The target is the organic hydroperoxide resistance transcriptional regulator from Bacteroidota.

Target sequence: MKDTLELDNQFCFPIYALSKKIINMYRLYLDPLDITYPQYLVLMVLWKEQQQTVGQLGEKLFLDSGTLTPLLKRMEQKEMVVRSRNIEDERIVVISLTCNLP

Starting binder, a 94-residue minibinder: GEAKEIQREFLKILKEAKEKGLSDEEIKNELKKVVDEKLSKPQKEFMNNIIDAVFEYFPFSGSEGQRKFIYSLLVNVAEAIVDGLLAYVIKIAQ

Folding the sequences together gives this model.
Amino acid sequence: MKDTLELDNQFCFPIYALSKKIINMYRLYLDPLDITYPQYLVLMVLWKEQQQTVGQLGEKLFLDSGTLTPLLKRMEQKEMVVRSRNIEDERIVVISLTCNLP
Amino acid sequence: GEAKEIQREFLKILKEAKEKGLSDEEIKNELKKVVDEKLSKPQKEFMNNIIDAVFEYFPFSGSEGQRKFIYSLLVNVAEAIVDGLLAYVIKIAQ
């Protein structure tokens, strides 16, 4: 009789509300740097692990290539990341931080 | 390092809170004492706001899953504001 929507409402809305509040708190620090929250997530991964393939980023951030590829292209245009080919296998695209980040 | 010290103090407070039956306000106050002792002003403000937001939506008297979520979140935020990219972003945004 009880449906799963009632159980999801007990957990989903507080999680949703908290996440929105936390992301808004990040904006106080990201907006002056002209960094969006998805861009910050990519930077966070690369800050900890210096090089990642596009596939690795997608797995870590729960983003598909349709979302991630345009995001990385914009980050490259802003000189936040560099896209390069793996020396041993040029089919592998590696993403790393630029030296121009503050 | 400093992040681990803060994390250990948070864990201690949360374990004692369950055993002693502390209220959410008492727990927040104990956590904020650690914040006040260990963090500088911009990181302190961010962490205090996180503590307030977490307990606004997830009371400590809730399920064991909610208590584990509170612990995990506070531990991860403490690392981020001390050792992670967020610490750096907070510094340069000031």

All structures and binding outcomes described here are computational predictions, not measurements.

## Candidate 1: Tyr57 and Phe58

The first candidate put tryptophan in place of the binder's Tyr57 and proline in place of Phe58. The tyrosine had packed against the target's Pro14, Ala17 and Leu18, and the phenylalanine against Pro14, Ile15 and Leu18. Predicted binding was far weaker, and the starting design remained the current lead. No reliable binding mode emerged. Tryptophan may have crowded this nonpolar patch, or proline may have bent the loop after helix 3.

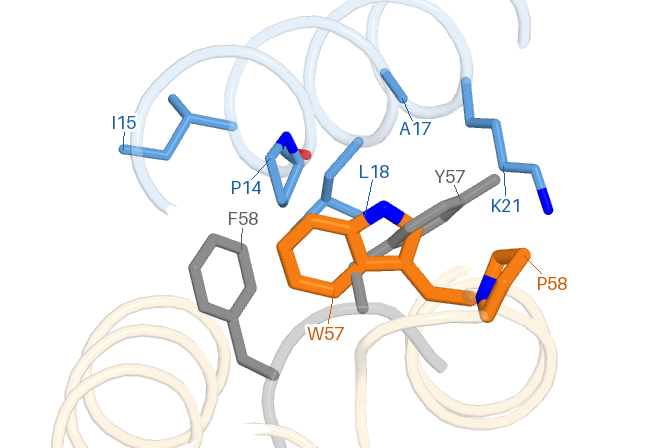
Tryptophan and proline replacing Tyr57 and Phe58, with old side chains gray, new ones orange and the target's Pro14, Ile15, Ala17, Leu18 and Lys21 blue. These views use one predicted model apiece and draw its polar contacts as dashes; the text counts only contacts that most of the models share.

## Candidate 2: Ser40 and Ala93

Lysine went in place of the binder's Ser40, a loop residue with no consistent target contact, and serine in place of Ala93, which lay against the target's Tyr29. The pair was predicted to boost binding and became the current lead. Lys40 also stayed clear of the target, while Ser93 still touched Tyr29, so the contacts offered no explanation.

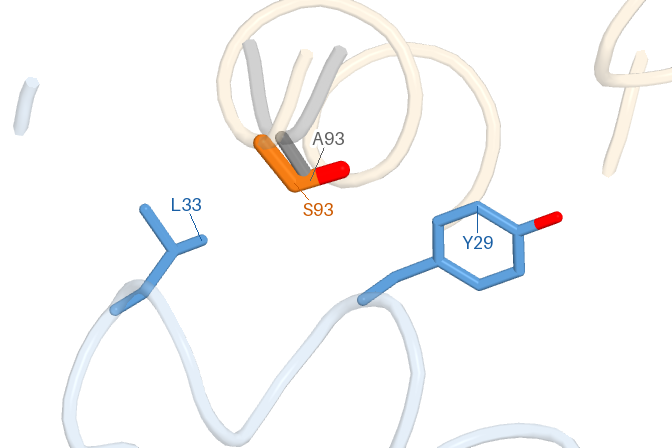
Serine replacing Ala93, near the target's Tyr29 and Leu33.

## Candidate 3: Val77 and Leu85

Next came phenylalanine in place of the binder's Val77, which made no lasting target contact, and proline in place of Leu85, which touched the target's Tyr40, Leu43, Met44 and Trp47. This was a better predicted binder, and both mutations were carried forward. Phe77 reached from helix 4 to the target's Ile22, and Pro85 kept Met44 and Trp47. The binder's Ser93 gained Leu33, while its Phe69 lost Leu18. The aromatic ring may have filled empty space, or proline may have suited the early part of helix 5.

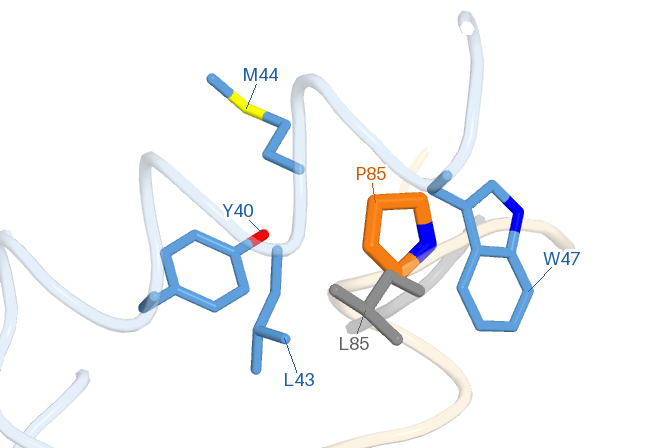
Proline replacing Leu85, beside the target's Tyr40, Leu43, Met44 and Trp47.

## Candidate 4: Pro85 and Ser93

This candidate had isoleucine in place of the binder's Pro85, which rested on the target's Met44 and Trp47, and alanine in place of Ser93, which touched Tyr29 and Leu33. The result was a large predicted loss, and neither mutation was kept. The complex could not be modelled with confidence. Alanine had been accommodated in the starting design, which cast some suspicion on the branched isoleucine.

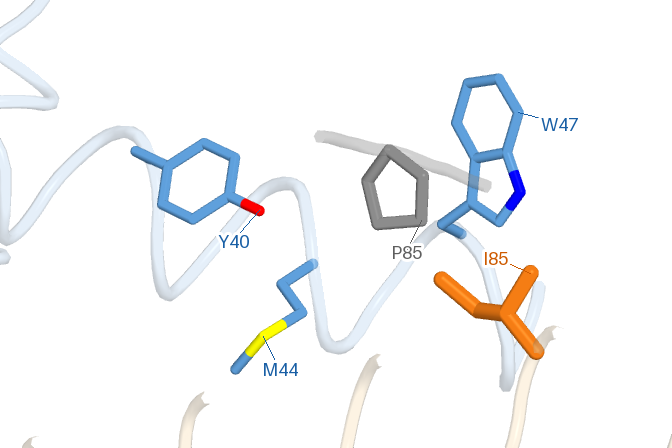
Isoleucine replacing Pro85, laid onto the lead's pose, with the target's Tyr40, Met44 and Trp47.

## Candidate 5: Leu86

Phenylalanine was tried in place of the binder's Leu86, which packed against the target's Tyr26 and hydrogen-bonded through its backbone to Tyr40. The mutation was predicted to diminish binding and was dropped. Phe86 met the target's Tyr29 instead. Despite some new contacts elsewhere, the binder's Val89 and Ile90 lost Tyr29, and its Tyr88 lost a hydrogen bond to the target's Pro102. The larger ring probably displaced its neighbours.

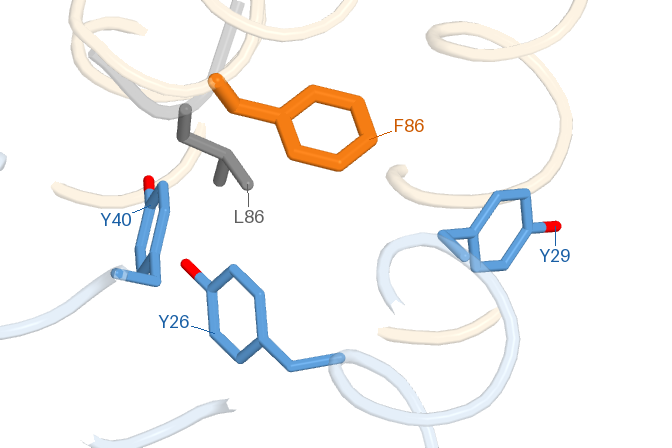
Phenylalanine replacing Leu86, among the target's Tyr26, Tyr29 and Tyr40.

## Candidate 6: Val54 and Leu86

Here the binder had glycine in place of Val54, which grazed the target's Leu18, and methionine in place of Leu86, the partner of the target's Tyr26 and Tyr40. Predicted binding was weaker, so the current lead stood. Met86 touched Tyr26, Tyr29 and Tyr40 without the backbone hydrogen bond, and the binder's Ile92 lost the target's Pro102. Glycine still only skimmed Leu18 and may have loosened helix 3.

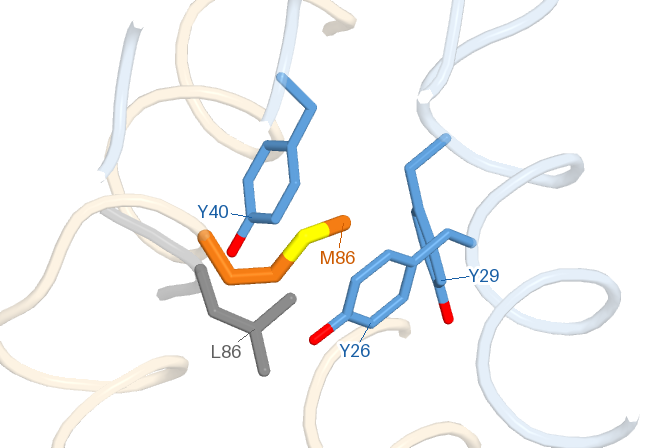
Methionine replacing Leu86, with the target's Tyr26, Tyr29 and Tyr40.

## Candidate 7: Ile92

Asparagine went in place of the binder's Ile92, which packed against the target's Leu33 and Pro102. The mutation was predicted to be beneficial, and this candidate became the current lead. Asn92 only brushed those residues, and the binder's Ser93 lost Leu33. However, its Pro85 gained the target's Tyr40, and its Tyr88 both packed against Leu101 and hydrogen-bonded to that residue's backbone. Removing a branched side chain may have let the target's C-terminal residues settle against Tyr88.

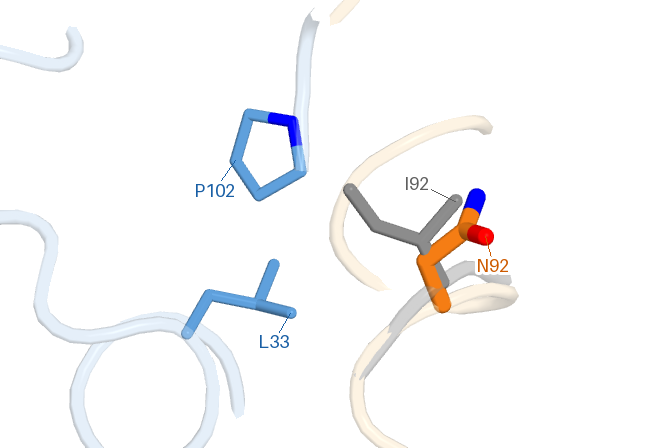
Asparagine replacing Ile92, near the target's Leu33 and Pro102.

## Candidate 8: Pro85

Methionine was put in place of the binder's Pro85, now seated against the target's Tyr40, Met44 and Trp47. This was a much poorer predicted binder and was set aside. The binder shifted on the target, leaving Met85 against Leu30 and Tyr40. Its Phe77 lost the target's Tyr26, and the hydrogen bonds to Tyr40 and Leu101 disappeared. Compact, rigid proline probably positioned helix 5 better than a long, flexible side chain could.

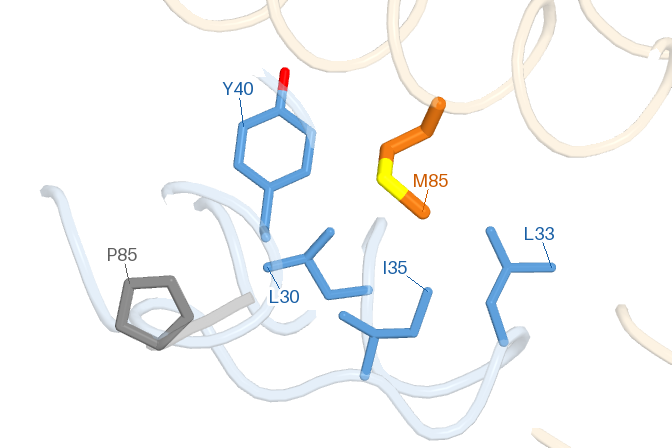
Methionine replacing Pro85, with the lead laid onto the candidate's pose and the target's Leu30, Leu33, Ile35 and Tyr40 drawn.

## Candidate 9: Phe46 and Leu73

Valine went in place of the binder's Phe46, which spanned the target's Met25, Tyr26 and Tyr29, and tyrosine in place of Leu73, which just reached Leu18. Together they were predicted to diminish binding sharply, leaving the current lead unchanged. Val46 kept only Tyr29. Tyr73 met the target's Ile22, while the binder's Phe77 lost it. Valine was probably too small to cover the patch, and the tyrosine may have competed with Phe77.

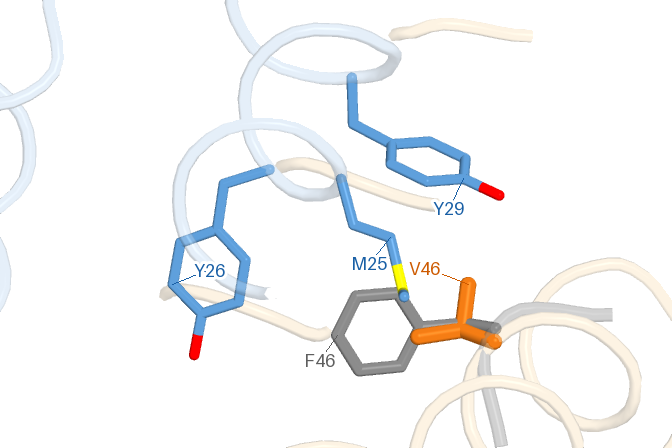
Valine replacing Phe46, facing the target's Met25, Tyr26 and Tyr29.

## Candidate 10: Ile90

Lysine was tried in place of the binder's Ile90, which leaned on the target's Tyr29. A large predicted loss followed, and isoleucine was retained. The binder moved to a different pose, with a backbone-to-backbone hydrogen bond between its Lys90 and the target's Pro102, and its Leu86 lost both Tyr26 and Tyr40. A charge was probably hard to accommodate among the nonpolar side chains around the target's Tyr29.

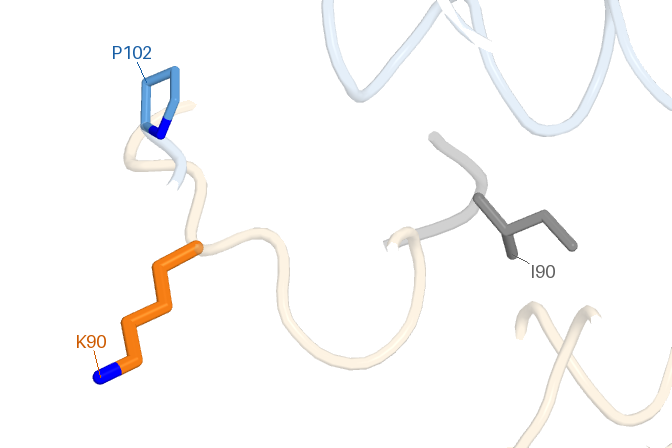
Lysine replacing Ile90, with the lead laid onto the candidate's pose and the target's Pro102 drawn.

## Candidate 11: Pro85 and Leu86

This candidate combined methionine in place of the binder's Pro85 with serine in place of Leu86. The old pair had covered the target's Tyr26, Tyr40, Met44 and Trp47. The combination was predicted to be deleterious and was not adopted. Met85 kept proline's partners and added Leu43, and Ser86 hydrogen-bonded to both tyrosines, but the binder's Phe77 lost Tyr26. The predicted loss was smaller than with methionine alone, perhaps because serine made room, though its hydrogen bonds may have been a poor trade for leucine's packing.

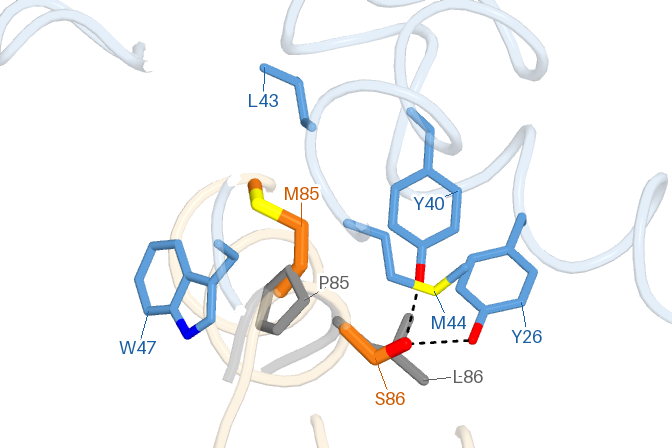
Methionine and serine replacing Pro85 and Leu86, with the target's Tyr26, Tyr40, Leu43, Met44 and Trp47.

## Candidate 12: Val54 and Tyr88

Serine went in place of the binder's Val54, at the fringe of the target's Leu18, and methionine in place of Tyr88. That tyrosine packed against the target's Trp47 and Leu101 and hydrogen-bonded to the backbones of Leu101 and Pro102. Predicted binding weakened, and both mutations were discarded. Ser54 remained marginal, and Met88 kept only Trp47. Lacking a hydroxyl, methionine probably could not secure the target's tail, although serine may have contributed too.

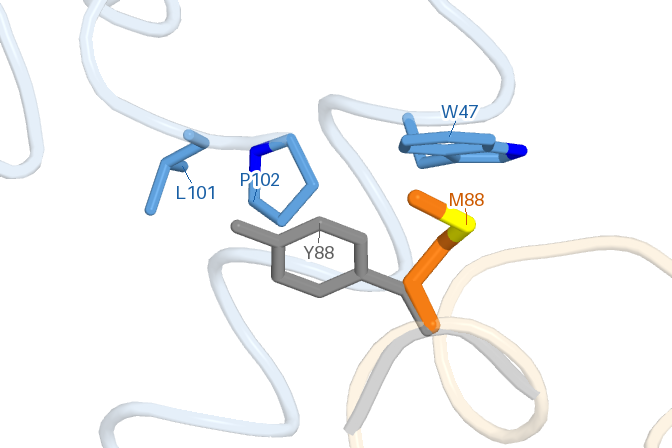
Methionine replacing Tyr88, beside the target's Trp47, Leu101 and Pro102.

## Candidate 13: Val54 and Tyr57

In helix 3, isoleucine went in place of Val54, which skimmed the target's Leu18, and methionine in place of Tyr57, which covered Ala17 and Leu18. The candidate was a poorer predicted binder, so the current lead held. Ile54 came no closer to packing, while Met57 kept both partners and added the target's Lys21. The contacts did not explain the result, though a flexible chain may cover this surface less well than a flat ring.

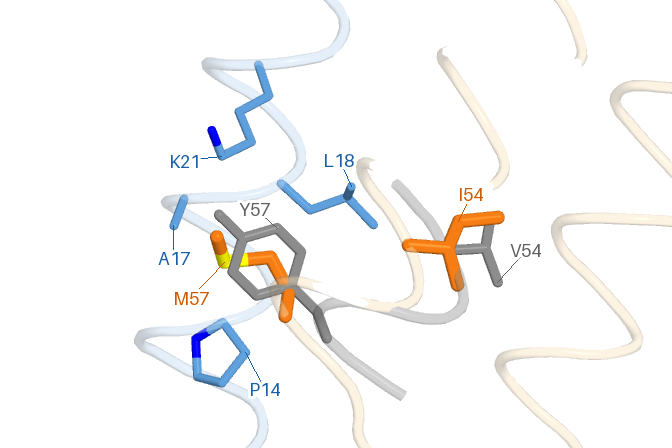
Isoleucine and methionine replacing Val54 and Tyr57, with the target's Pro14, Ala17, Leu18 and Lys21.

## Candidate 14: Asn49 and Tyr88

The binder received isoleucine in place of Asn49, which touched the target's Met25, and valine in place of Tyr88, the partner of Trp47, Leu101 and Pro102. Much weaker binding was predicted, and neither was carried forward. Ile49 still touched Met25, but Val88 reached only Trp47. The binder's Pro85 lost the target's Tyr40, and its Leu86 lost the hydrogen bond there. Without the tyrosine, helix 5 may have sat less securely.

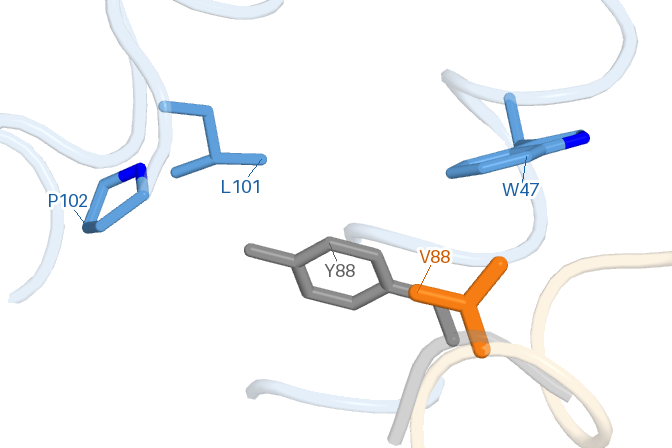
Valine replacing Tyr88, with the target's Trp47, Leu101 and Pro102.

## Candidate 15: Phe46 and Tyr88

Leucine in place of the binder's Phe46 was paired with valine in place of Tyr88. The phenylalanine had covered the target's Met25, Tyr26 and Tyr29, and the tyrosine Trp47 and the tail. This brought a predicted loss, and both aromatic residues stayed. Leu46 missed Tyr26, and Val88 again kept only Trp47. The binder's Ile50 also lost Ile22 and Met25, and its Phe77 lost Tyr26. New contacts elsewhere apparently could not offset the looser central packing.

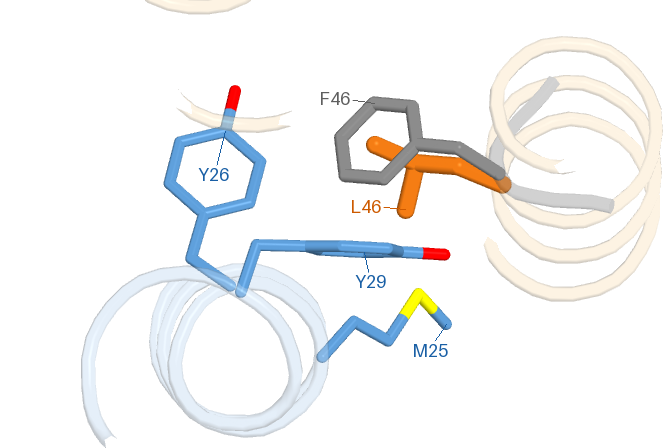
Leucine replacing Phe46, against the target's Met25, Tyr26 and Tyr29.

## Candidate 16: Val54

Arginine was put in place of the binder's Val54, which made only glancing contact with the target's Leu18. It was predicted to be strongly deleterious and was rejected. Arg54 hardly touched Leu18 either. The binder's Phe69 regained Leu18, and its Pro85 lost Tyr40. These modest changes did not account for the size of the effect, but a long, charged side chain may have disturbed the binder's own packing.

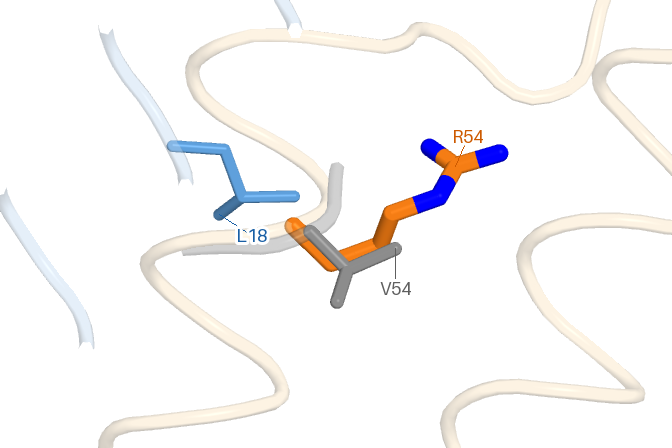
Arginine replacing Val54, near the target's Leu18.

## Candidate 17: Glu56 and Val89

Aspartate went in place of the binder's Glu56, which formed a salt bridge with the target's Lys21, and alanine in place of Val89, which nestled among Tyr29, Leu30, Leu33 and Tyr40. The mutations were predicted to diminish binding and were not kept. The salt bridge survived, but Ala89 made only faint contact with Tyr29, Leu30 and Leu33. An underfilled hydrophobic pocket seemed the likelier cause.

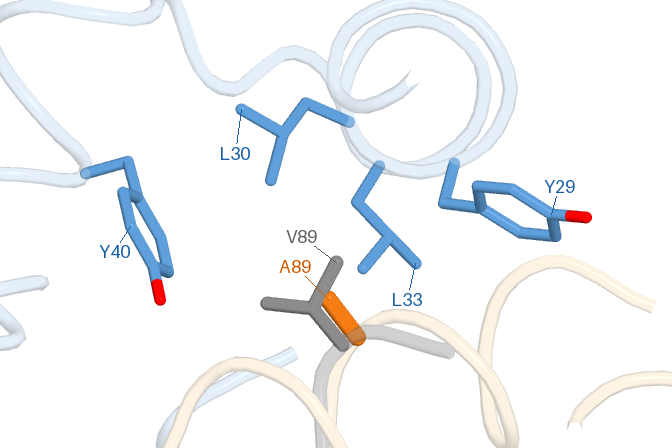
Alanine replacing Val89, among the target's Tyr29, Leu30, Leu33 and Tyr40.

## Candidate 18: Phe58 and Pro85

This candidate had methionine in place of the binder's Phe58, which touched the target's Pro14, Ile15 and Leu18, and isoleucine in place of Pro85, which touched Tyr40, Met44 and Trp47. Its predicted binding was weaker than that of the current lead, which stayed. Met58 lost Leu18. Ile85 kept proline's partners, so isoleucine did not always prevent a defined pose, but the neighbouring Leu86 lost its hydrogen bond to the target's Tyr40. Either change could have been responsible.

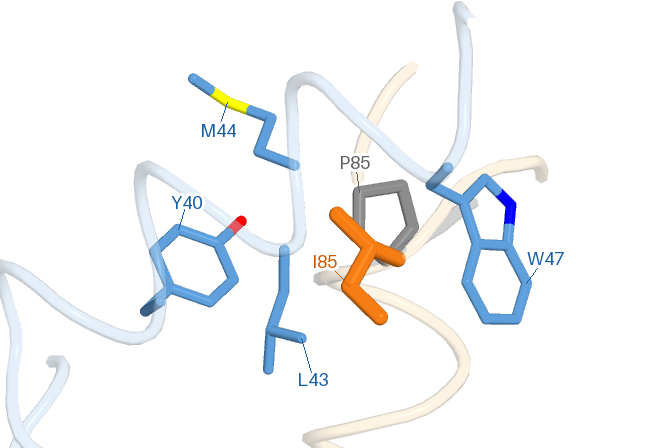
Isoleucine replacing Pro85, with the target's Tyr40, Leu43, Met44 and Trp47.

## Candidate 19: Leu86

Methionine was tried alone in place of the binder's Leu86, which packed against the target's Tyr26 and made the backbone hydrogen bond to Tyr40. The outcome was a large predicted loss, and leucine was retained. As in candidate 6, Met86 touched Tyr26, Tyr29 and Tyr40 but lacked the backbone bond. Leucine's shape probably held the helix in a better position, something that contact with more residues could not replace.

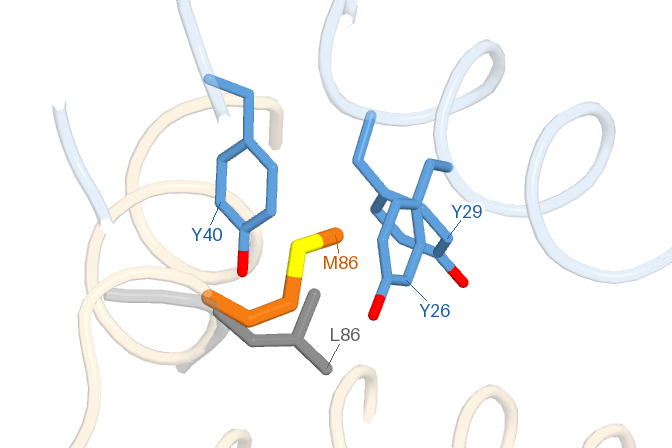
Methionine replacing Leu86, amid the target's Tyr26, Tyr29 and Tyr40.

## What the target wants from a binder

Candidate 7 was the best overall, a far better predicted binder than the start, with a confidently modelled interface. It carried the mutations to Lys40, Phe77, Pro85, Asn92 and Ser93.

Final binder: GEAKEIQREFLKILKEAKEKGLSDEEIKNELKKVVDEKLKKPQKEFMNNIIDAVFEYFPFSGSEGQRKFIYSLLVNFAEAIVDGPLAYVIKNSQ

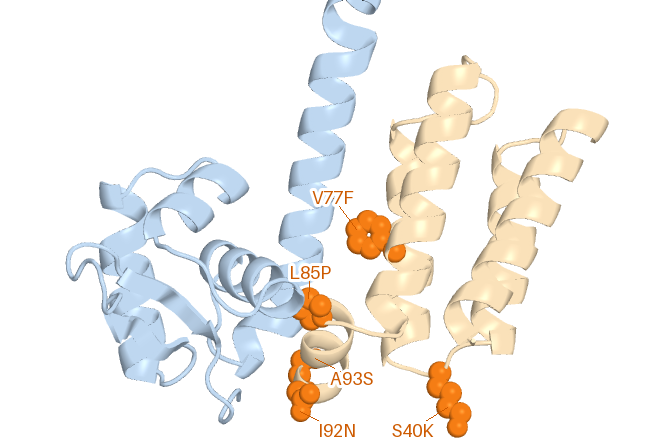
The final complex, with the target pale blue, the binder pale orange and side chains that differ from the start as orange spheres.

The predictions favored broad hydrophobic coverage of the target's helices. The binder's Phe46 spanned the target's Met25, Tyr26 and Tyr29, supported by Asn49 and Ile50 on Met25 and by Phe77 on Ile22 and Tyr26. Its Tyr57 and Phe58 covered the target's patch from Pro14 to Leu18, and its Ala53 and acidic Glu56 met Lys21. Candidates that replaced aromatics at 46, 57 or 58 all had weaker predicted binding, though each carried a second mutation.

Along the binder's helix 5, the predictions favored close fit: proline at 85 against the target's Tyr40, Met44 and Trp47, leucine at 86 on Tyr26 with its backbone bonded to Tyr40, and tyrosine at 88 to bridge Trp47 and the tail's backbone. They also favored valine at 89 in the pocket lined by Leu30 and Leu33, isoleucine at 90 on Tyr29, and polar asparagine over isoleucine at 92. The clearest things to avoid, each predicted to be deleterious on its own, were methionine at binder position 85 or 86, phenylalanine at 86, arginine at 54 and lysine at 90.